Fitting a nanobody to ribosomal protein uL5 from Orientia

A protein surface that mixes oily and charged groups poses a chemical dilemma. Covering the oily parts is favorable, but it also strips water from their charged neighbors, which then need new partners. Our site on the large ribosomal subunit protein uL5 from Orientia is of this kind, with phenylalanine, valine and proline lying among acidic and basic residues on helices and loops.

The target sequence is: MALSFEELSFKEIKEKERQELQKKFGYSNNHQTPRIKKIVVTMCVGDAVVDSKIIYYVKKCMAMITGQEPGLIKAKKSIAAFKLRKGMPIACKVTLRKKRAEDFIRRLVFEVFPRIKDFKGFSIKSFDREGNFSFGIKDIRVFIEIEDEQKKKDVIDKEIGIGIHIHTSTKSLLKAKALLKMRDIPFYD

The starting binder, a nanobody of 123 residues, is: EVQLLESGGGEVQPGGSLRLSCAASGFTFSNYFMSWYRQAPGKQREWVSVIGLGGSTIYAESVKGRFTISRDNAKNTLYLQMSSLRAEDTAVYYCAKAKGPFTTIYEENIDYWGQGTLVTVKP

Modelled complex:
């Protein structure tokens, strides 16, 4: 399906955000307006820590999903329970800012969430006390480019999840929720 | 009971404009993605456009730049402003509500359809 998004510059997105939040909450100046600071995307290498093919596959998937080359997170200490050695890659991470963060949210809302079975939206419980919003997707195959990659049968056939962490500039759950609703993120409460 | 009532269809010359409206009731309109679909004679129903909770819009490629979807949450009304109309835009246009907060670009996610309003673009 060919999807066409209305393109807005980062400045236009920010101005629409400020105007709408001022209408809703009555700010006296722009410095008080909540905003999205960044989106951190993470993928962990679960119990497959001893197989280097898994971390490179995970890194490839992250780059495809986010459009940005991920950094590797390495073990800082040896962990006997997992047979980890210091310096072994255990996860990958991408930090998305500005336009890349906005584009990623639009992809989630319009392309990814509809492909998640039985998804009814989010609860305010997904916010932490700092107003940051976090959730996971259990199977990255809901991203179409990953589904196509799996069809090539040259990759690991394993359910792999992804963590998504939206950082906001406000501790107010009401304001943080409004900020995300402006990005079409669905809440059932 | 959920109701979706389309209006604004009619006959128009090529290059003309029409504005479709969909009056919604029986649900909290502002909590749902809303979309327009259309069905030309003898063809399958196809997605036209969707508008999200925060007003973000996406369009089928065939209508991008000519159609504008909008919503008025205070009036519980969905709109489709159509301009530069062509013969291939002749169809019955449907207002659609998703089962949940999902986008309505996937027909399987739709739980209610309006009755439809006919748009005819004369050759």
């Amino acid at each position: 399906m060919a999807l066409s998004f209305e393109e807005l510059s980062f400045k236009e997105i920010k101005e629409k955000e400020r105007q709408e939040l001022q209408k809703k909450f009555g700010y006296s100046n722009n410095h008080q307006t909540p905003r999205i600071k960044k989106i951190v995307v993470t993928m962990c290498v679960g119990d497959a820590v001893v197989d280097s093919k898994i971390i490179y596959y995970v890194k490839k998937c992250m780059a495809m999903i986010t459009g940005q080359e991920p950094g590797l997170i390495k073990a800082k200490k040896s962990i006997a329970a997992f047979k980890l050695r210091k310096g072994m890659p255990i996860a990958c991470k991408v930090t998305l800012r500005k336009k890349r963060a906005e584009d990623f949210i639009r992809r989630l809302v319009f392309e990814v969430f509809p492909r998640i079975k039985d998804f009814k939206g989010f609860s305010i419980k997904s916010f932490d006390r700092e107003g940051n919003f976090s959730f996971g997707i259990k199977d990255i195959r809901v991203f179409i480019e990953i589904e196509d990659e799996q069809k090539k049968k040259d990759v690991i056939d394993k359910e792999i999840g992804i963590g998504i962490h939206i950082h906001t500039s406000t501790k107010s759950l009401l304001k943080a929720k409004a900020l995300l609703k402006m990005r079409d993120i669905p809440f059932y409460d | 009971e959920v109701q979706l009532l389309e209006s604004g269809g009619g006959e128009v010359q090529p290059g003309g404009s029409l504005r479709l409206s969909c009056a919604a009731s029986g649900f909290t309109f502002s909590n749902y993605f809303m979309s327009w679909y259309r069905q030309a004679p003898g063809k399958q129903r196809e997605w036209v456009s969707v508008i999200g909770l925060g007003g973000s819009t996406i369009y089928a490629e065939s209508v991008k730049g000519r159609f504008t979807i909008s919503r008025d949450n205070a009036k519980n009304t969905l709109y489709l402003q159509m301009s530069s109309l062509r013969a291939e835009d002749t169809a019955v246009y449907y207002c659609a509500k998703a089962k949940g907060p999902f986008t309505t670009i996937y027909e399987e996610n739709i739980d209610y359809w309006g009755q439809g309003t006919l748009v005819t673009v004369k050759p």

Numbering runs sequentially along each chain and follows no antibody scheme. All structures here are predicted, and each outcome comes from comparing computed interfaces, with nothing measured.

At the start, the binder's Phe33, in the loop CDR1, rests against the target's Val109, Phe110 and Asp184. CDR2 also covers Phe110 and offers hydrogen bonds to Asp184, while CDR3 reaches the target's Pro114, Phe119 and Pro186. Each new design is built from, and compared with, the best one so far, which we call the working design.

We begin in CDR2. Provided arginine stands in place of Ser56, the binder's hold on the target is predicted to loosen. The serine lies against the target's Phe110 and hydrogen-bonds to Asp184. Arginine might seem a natural partner for an aspartate, but the variant has no reliable modelled position, perhaps because the side chain is too long for a partner so near. We keep serine.

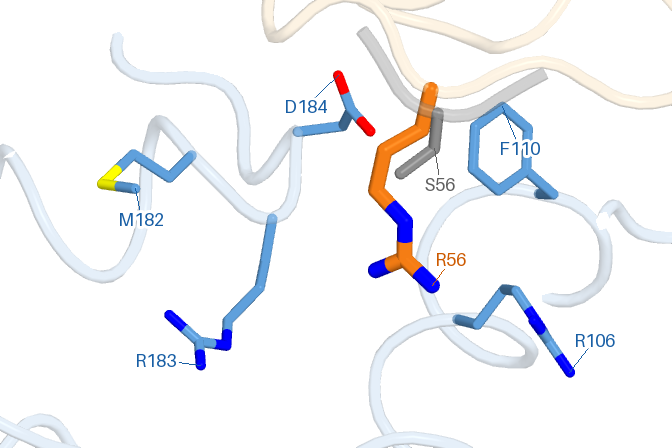
Arginine in place of Ser56 near the target's Phe110 and Asp184, with the old side chain gray, the new one orange and target residues blue. Throughout, dashed lines are the polar contacts of just the one model drawn; the text follows the consensus of the predictions, so the two can differ.

As for isoleucine in place of Gly54 together with aspartate in place of Ile105, the prediction is looser binding. The glycine's backbone hydrogen-bonds to the target's Lys181 backbone and to Asp184, while Ile105, in CDR3, touches the target's Leu3. The new contacts are uncertain. A branched residue may strain CDR2, or a charge may spoil an oily contact, but we cannot separate the two, and both are dropped.

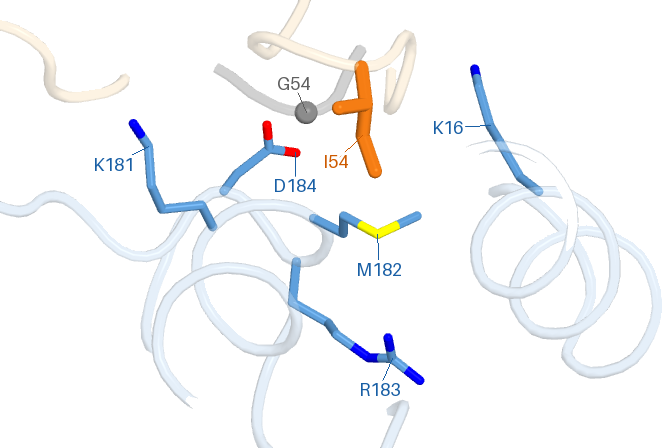
Isoleucine in place of Gly54, with the target's Lys181, Met182 and Asp184.

The binder bearing phenylalanine in place of Ser56 and aspartate in place of Tyr106 is predicted to stick far worse than the working design. Phenylalanine cannot reproduce the serine's hydrogen bond to the target's Asp184, whereas Tyr106, in CDR3, only grazes the target's Pro114. Suspicion therefore falls on position 56, though this design alone, lacking a trustworthy structure, cannot settle the matter. Neither change is kept.

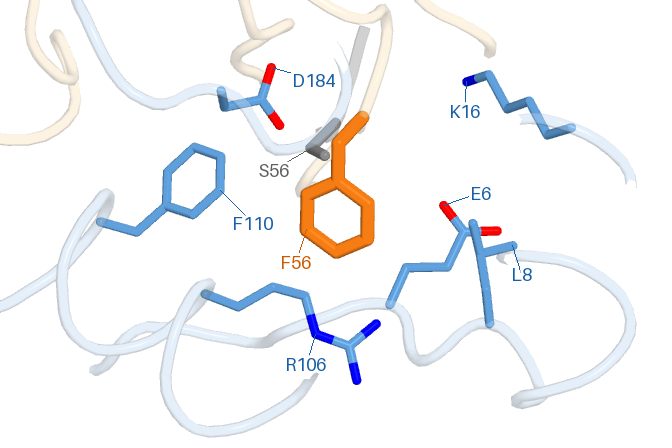
Phenylalanine in place of Ser56, with the target's Arg106, Phe110 and Asp184.

Our expectation from the modelling is that aspartate in place of Tyr106, on its own, leaves binding about unchanged. The faint touch on the target's Pro114 disappears, and elsewhere the binder's Asn31 gains a hydrogen bond to the target's Lys181. Tyrosine stays, but we can now infer that phenylalanine was the main trouble in the preceding pair.

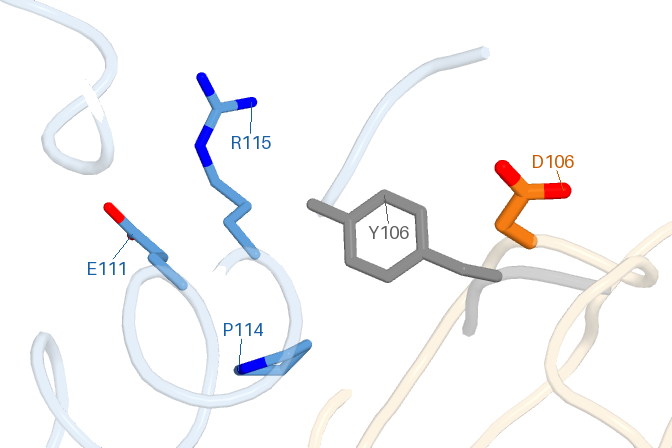
Aspartate in place of Tyr106, with the target's Glu111, Pro114 and Arg115.

With tyrosine in place of Phe33, predicted affinity sinks below that of the working design. The original ring sits against the target's Val109, Phe110 and Asp184, and the new one cannot be placed with confidence. Tyrosine adds only a hydroxyl, so this spot may lack either the room or a suitable partner for it. Phenylalanine remains.

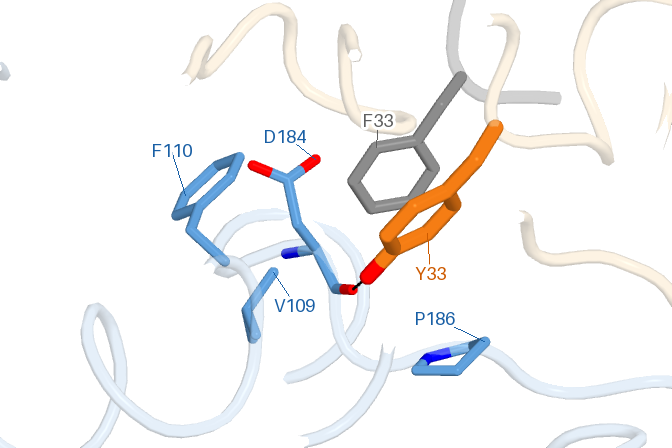
Tyrosine in place of Phe33, with the target's Val109, Phe110, Asp184 and Pro186.

When isoleucine is present in place of Ser56, the binder's hold is expected to loosen greatly. No dependable arrangement emerges, so we reason from the old one. Isoleucine could suit the target's Phe110, but it would put a branched hydrocarbon where Asp184 had a hydroxyl partner. We discard it.

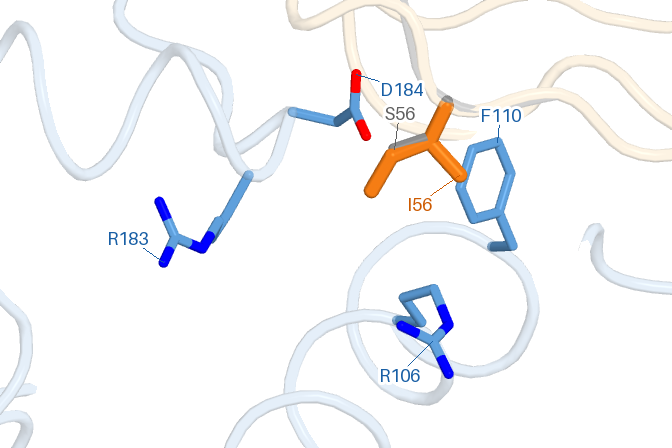
Isoleucine in place of Ser56, laid onto the working design's pose beside the target's Phe110 and Asp184.

For aspartate in place of Gly52, in CDR2, the computed result is much looser binding. The glycine just brushes the target's Asp184, and the variant's contacts cannot be established. Plausibly the added side chain crowds the loop while bringing two negative charges together. Glycine stays, a reminder that a residue with little contact may still be hard to replace.

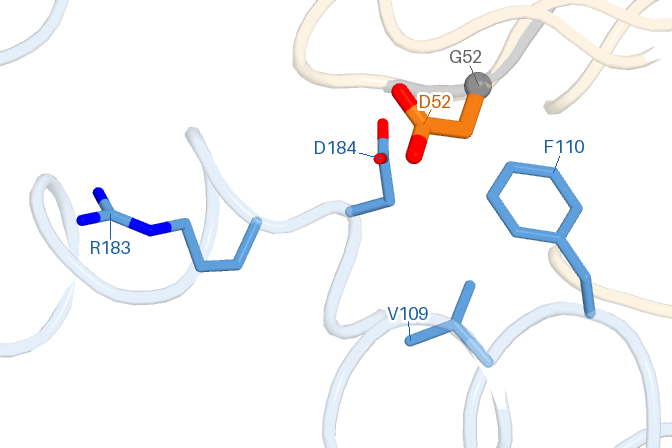
Aspartate in place of Gly52, overlaid on the working design's pose near the target's Phe110, Arg183 and Asp184.

The binder carrying histidine in place of Gly54 is predicted to stick better than the working design. This position keeps its backbone hydrogen bond to the target's Asp184 and trades the one to Lys181 for packing against Lys181 and Met182. The binder's Ser56 engages Asp184 more fully, and its Tyr106 bonds to the backbone of the target's Glu111, although Leu53 and Phe102 lose contact with the target's Pro186 and Pro114, respectively. The ring probably helps by covering surface that glycine cannot reach. This becomes the working design.

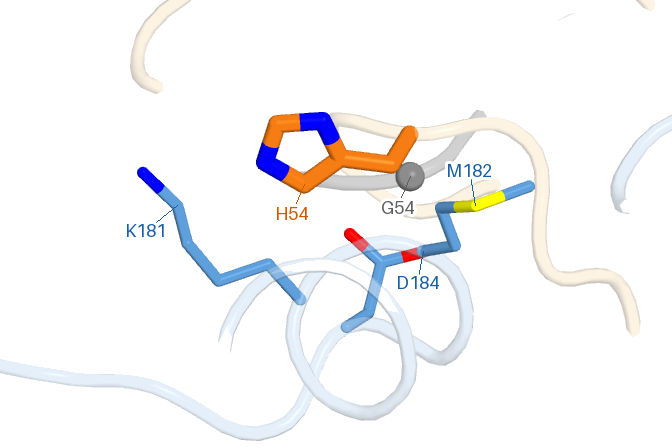
Histidine in place of Gly54, with the target's Lys181, Met182 and Asp184.

The modelling suggests that asparagine in place of Ser56 strengthens binding. Like serine, asparagine lies against the target's Phe110 and Asp184 and hydrogen-bonds to the latter. The backbone bond to Asp184 goes, but the residue now reaches the target's Arg183 and bonds to the backbone of Met182. The binder's Ile105 also meets the target's Pro114. A compact amide seems to extend serine's polar role in a way that arginine and the oily residues, tried before His54 was present, did not. We carry Asn56 forward with His54.

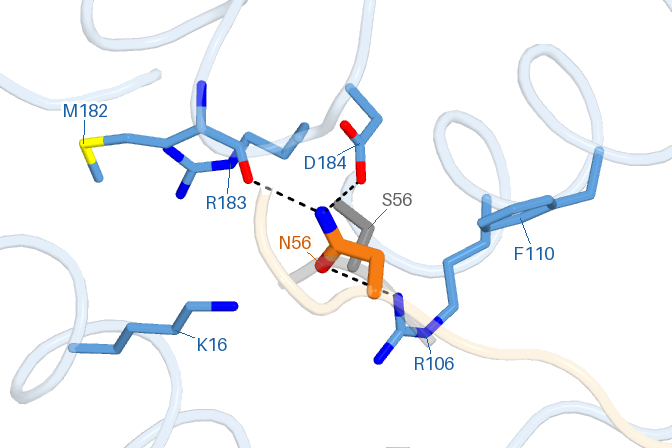
Asparagine in place of Ser56, with the target's Phe110, Met182, Arg183 and Asp184.

With aspartate in place of Asn109, in CDR3, predicted affinity stays about level. The asparagine's slight contact with the target's Pro114 vanishes, as does the packing of the binder's Ile105 on that proline. Neither appears to contribute much, and the working design stands.

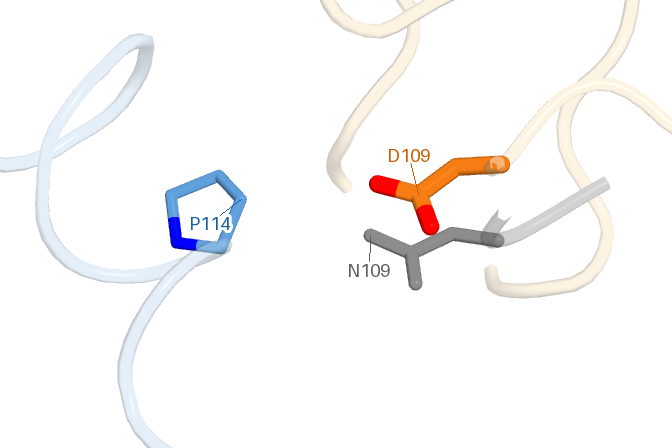
Aspartate in place of Asn109, with the target's Pro114.

Provided valine takes the place of Leu53, in CDR2, the modelled hold loosens greatly. The backbone hydrogen bond to the target's Asp184 survives, while the binder's Asn56 loses its packing against Asp184 and Ile105 leaves the target's Pro114. These modest losses hardly explain so large an effect. Valine branches closer to the backbone and may disturb the loop's shape. We retain leucine.

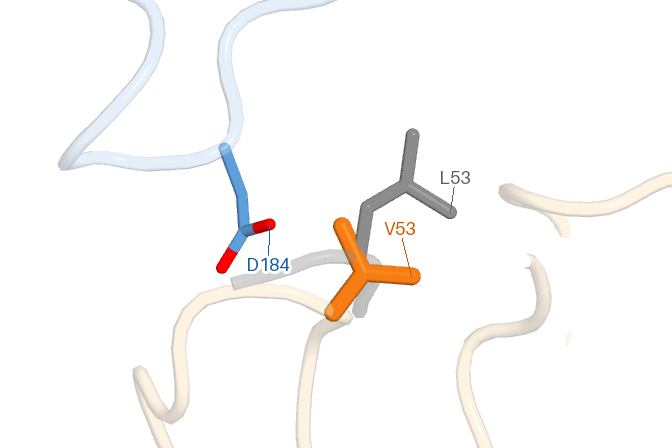
Valine in place of Leu53, with the target's Asp184.

Turning to valine in place of the binder's Ile110, in CDR3, we find far looser predicted binding. The isoleucine has no lasting contact with the target, and the variant yields no convincing complex, so contacts offer no explanation. The residue may support CDR3 from within, and we leave it alone.

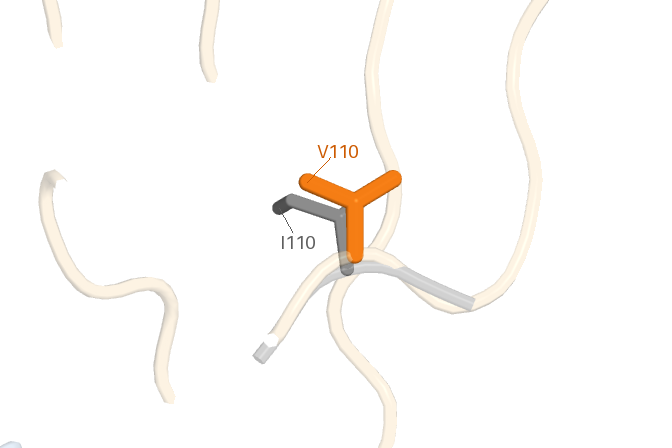
Valine in place of Ile110, laid onto the working design's pose, with no target residue near enough to draw.

The binder with lysine in place of Gly55 is expected to stick about as well as the working design. Glycine skims the target's Asp184, lysine only skims Asp184 and Lys16, and the binder's Ile105 again leaves the target's Pro114. The long side chain probably points mostly into water. The change is not adopted.

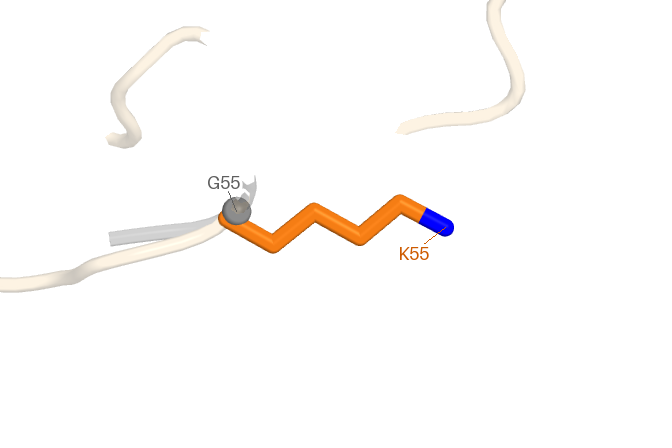
Lysine in place of Gly55, with no target residue close enough to be shown.

Our computed estimate is that leucine in place of Thr57, with glutamine in place of Ile58, weakens binding. In this part of CDR2, leucine touches the target as lightly as threonine did, while glutamine keeps the contact with the target's Phe110 and adds a hydrogen bond to Glu111. However, the binder's Asn56 exchanges its bonds to the target's Met182 and Asp184 for one to the backbone of Arg183. That disruption may outweigh the gains, though we cannot assign it to either change. Both are set aside.

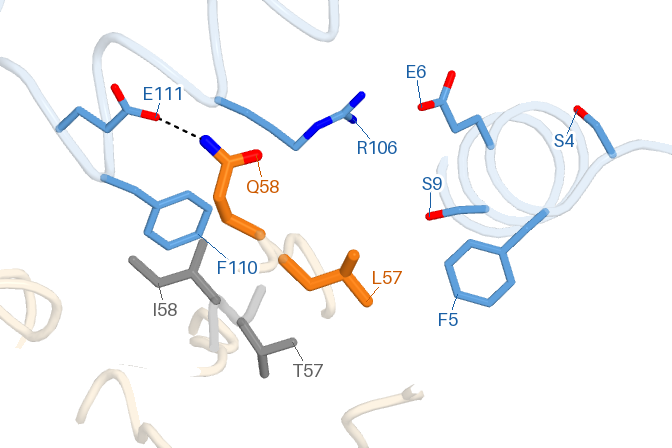
Leucine in place of Thr57 and glutamine in place of Ile58, with the target's Arg106, Phe110 and Glu111.

With tyrosine in place of Ile58 and serine in place of Tyr59, predicted affinity rises above that of the working design. Where isoleucine met only the target's Phe110, tyrosine spreads across Arg106, Phe110 and Glu111 and hydrogen-bonds to Glu111. Serine replaces glancing contacts with the target's Ser4 and Glu6 by a hydrogen bond to Glu6, and the backbone of the binder's Thr57 bonds to the target's Arg106. Broader packing and new polar partners may both contribute, but neither change is tested alone. We keep both.

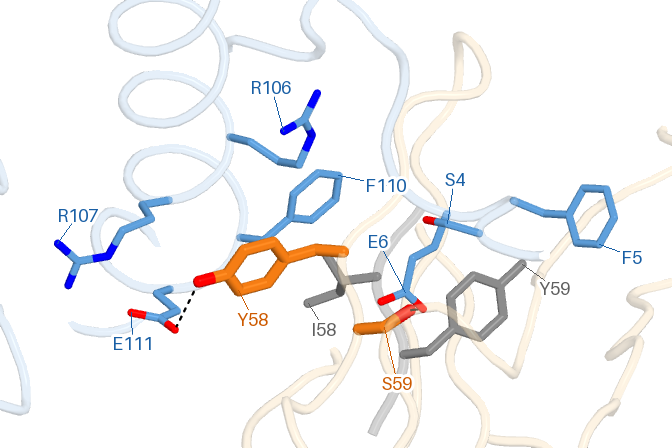
Tyrosine in place of Ile58 and serine in place of Tyr59, with the target's Glu6, Arg106, Phe110 and Glu111.

The best design overall thus carries His54, Asn56, Tyr58 and Ser59, and is predicted to bind far better than the starting nanobody.

Its sequence is: EVQLLESGGGEVQPGGSLRLSCAASGFTFSNYFMSWYRQAPGKQREWVSVIGLHGNTYSAESVKGRFTISRDNAKNTLYLQMSSLRAEDTAVYYCAKAKGPFTTIYEENIDYWGQGTLVTVKP

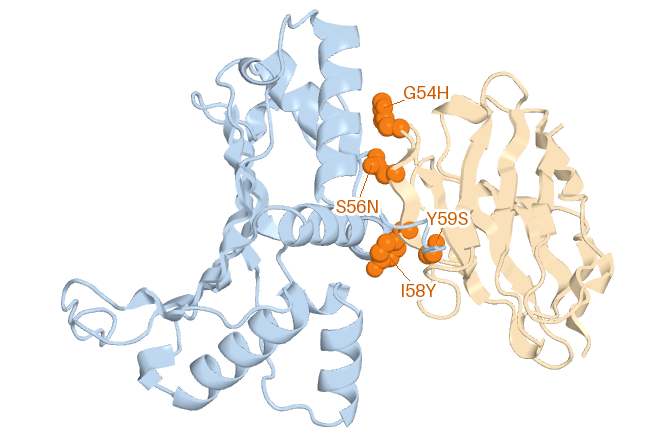
The whole final complex, with the target pale blue, the binder pale orange and the side chains that differ from the start as orange spheres.

The predictions favor a binder that covers the target's Phe110 while supplying hydrogen bonds around its Asp184. On the binder, that means nonpolar Phe33 and Val50, a backbone bond from Leu53, a ring such as histidine at 54, and a compact polar residue at 56, best of all asparagine among those tried. Tyr58 and Ser59 together extend the interface to the target's Arg106, Glu111 and Glu6. In CDR3, Phe102 covers the target's Phe119 and Pro186, while Thr103, Ile105 and Tyr106 lie along its stretch from Phe110 to Arg115.

The substitutions tried singly at binder positions 55, 106 and 109 make little predicted difference. The predictions disfavor long or oily side chains at 56, aspartate at 52, an added hydroxyl at 33, and even the seemingly mild step to valine at 53 or 110.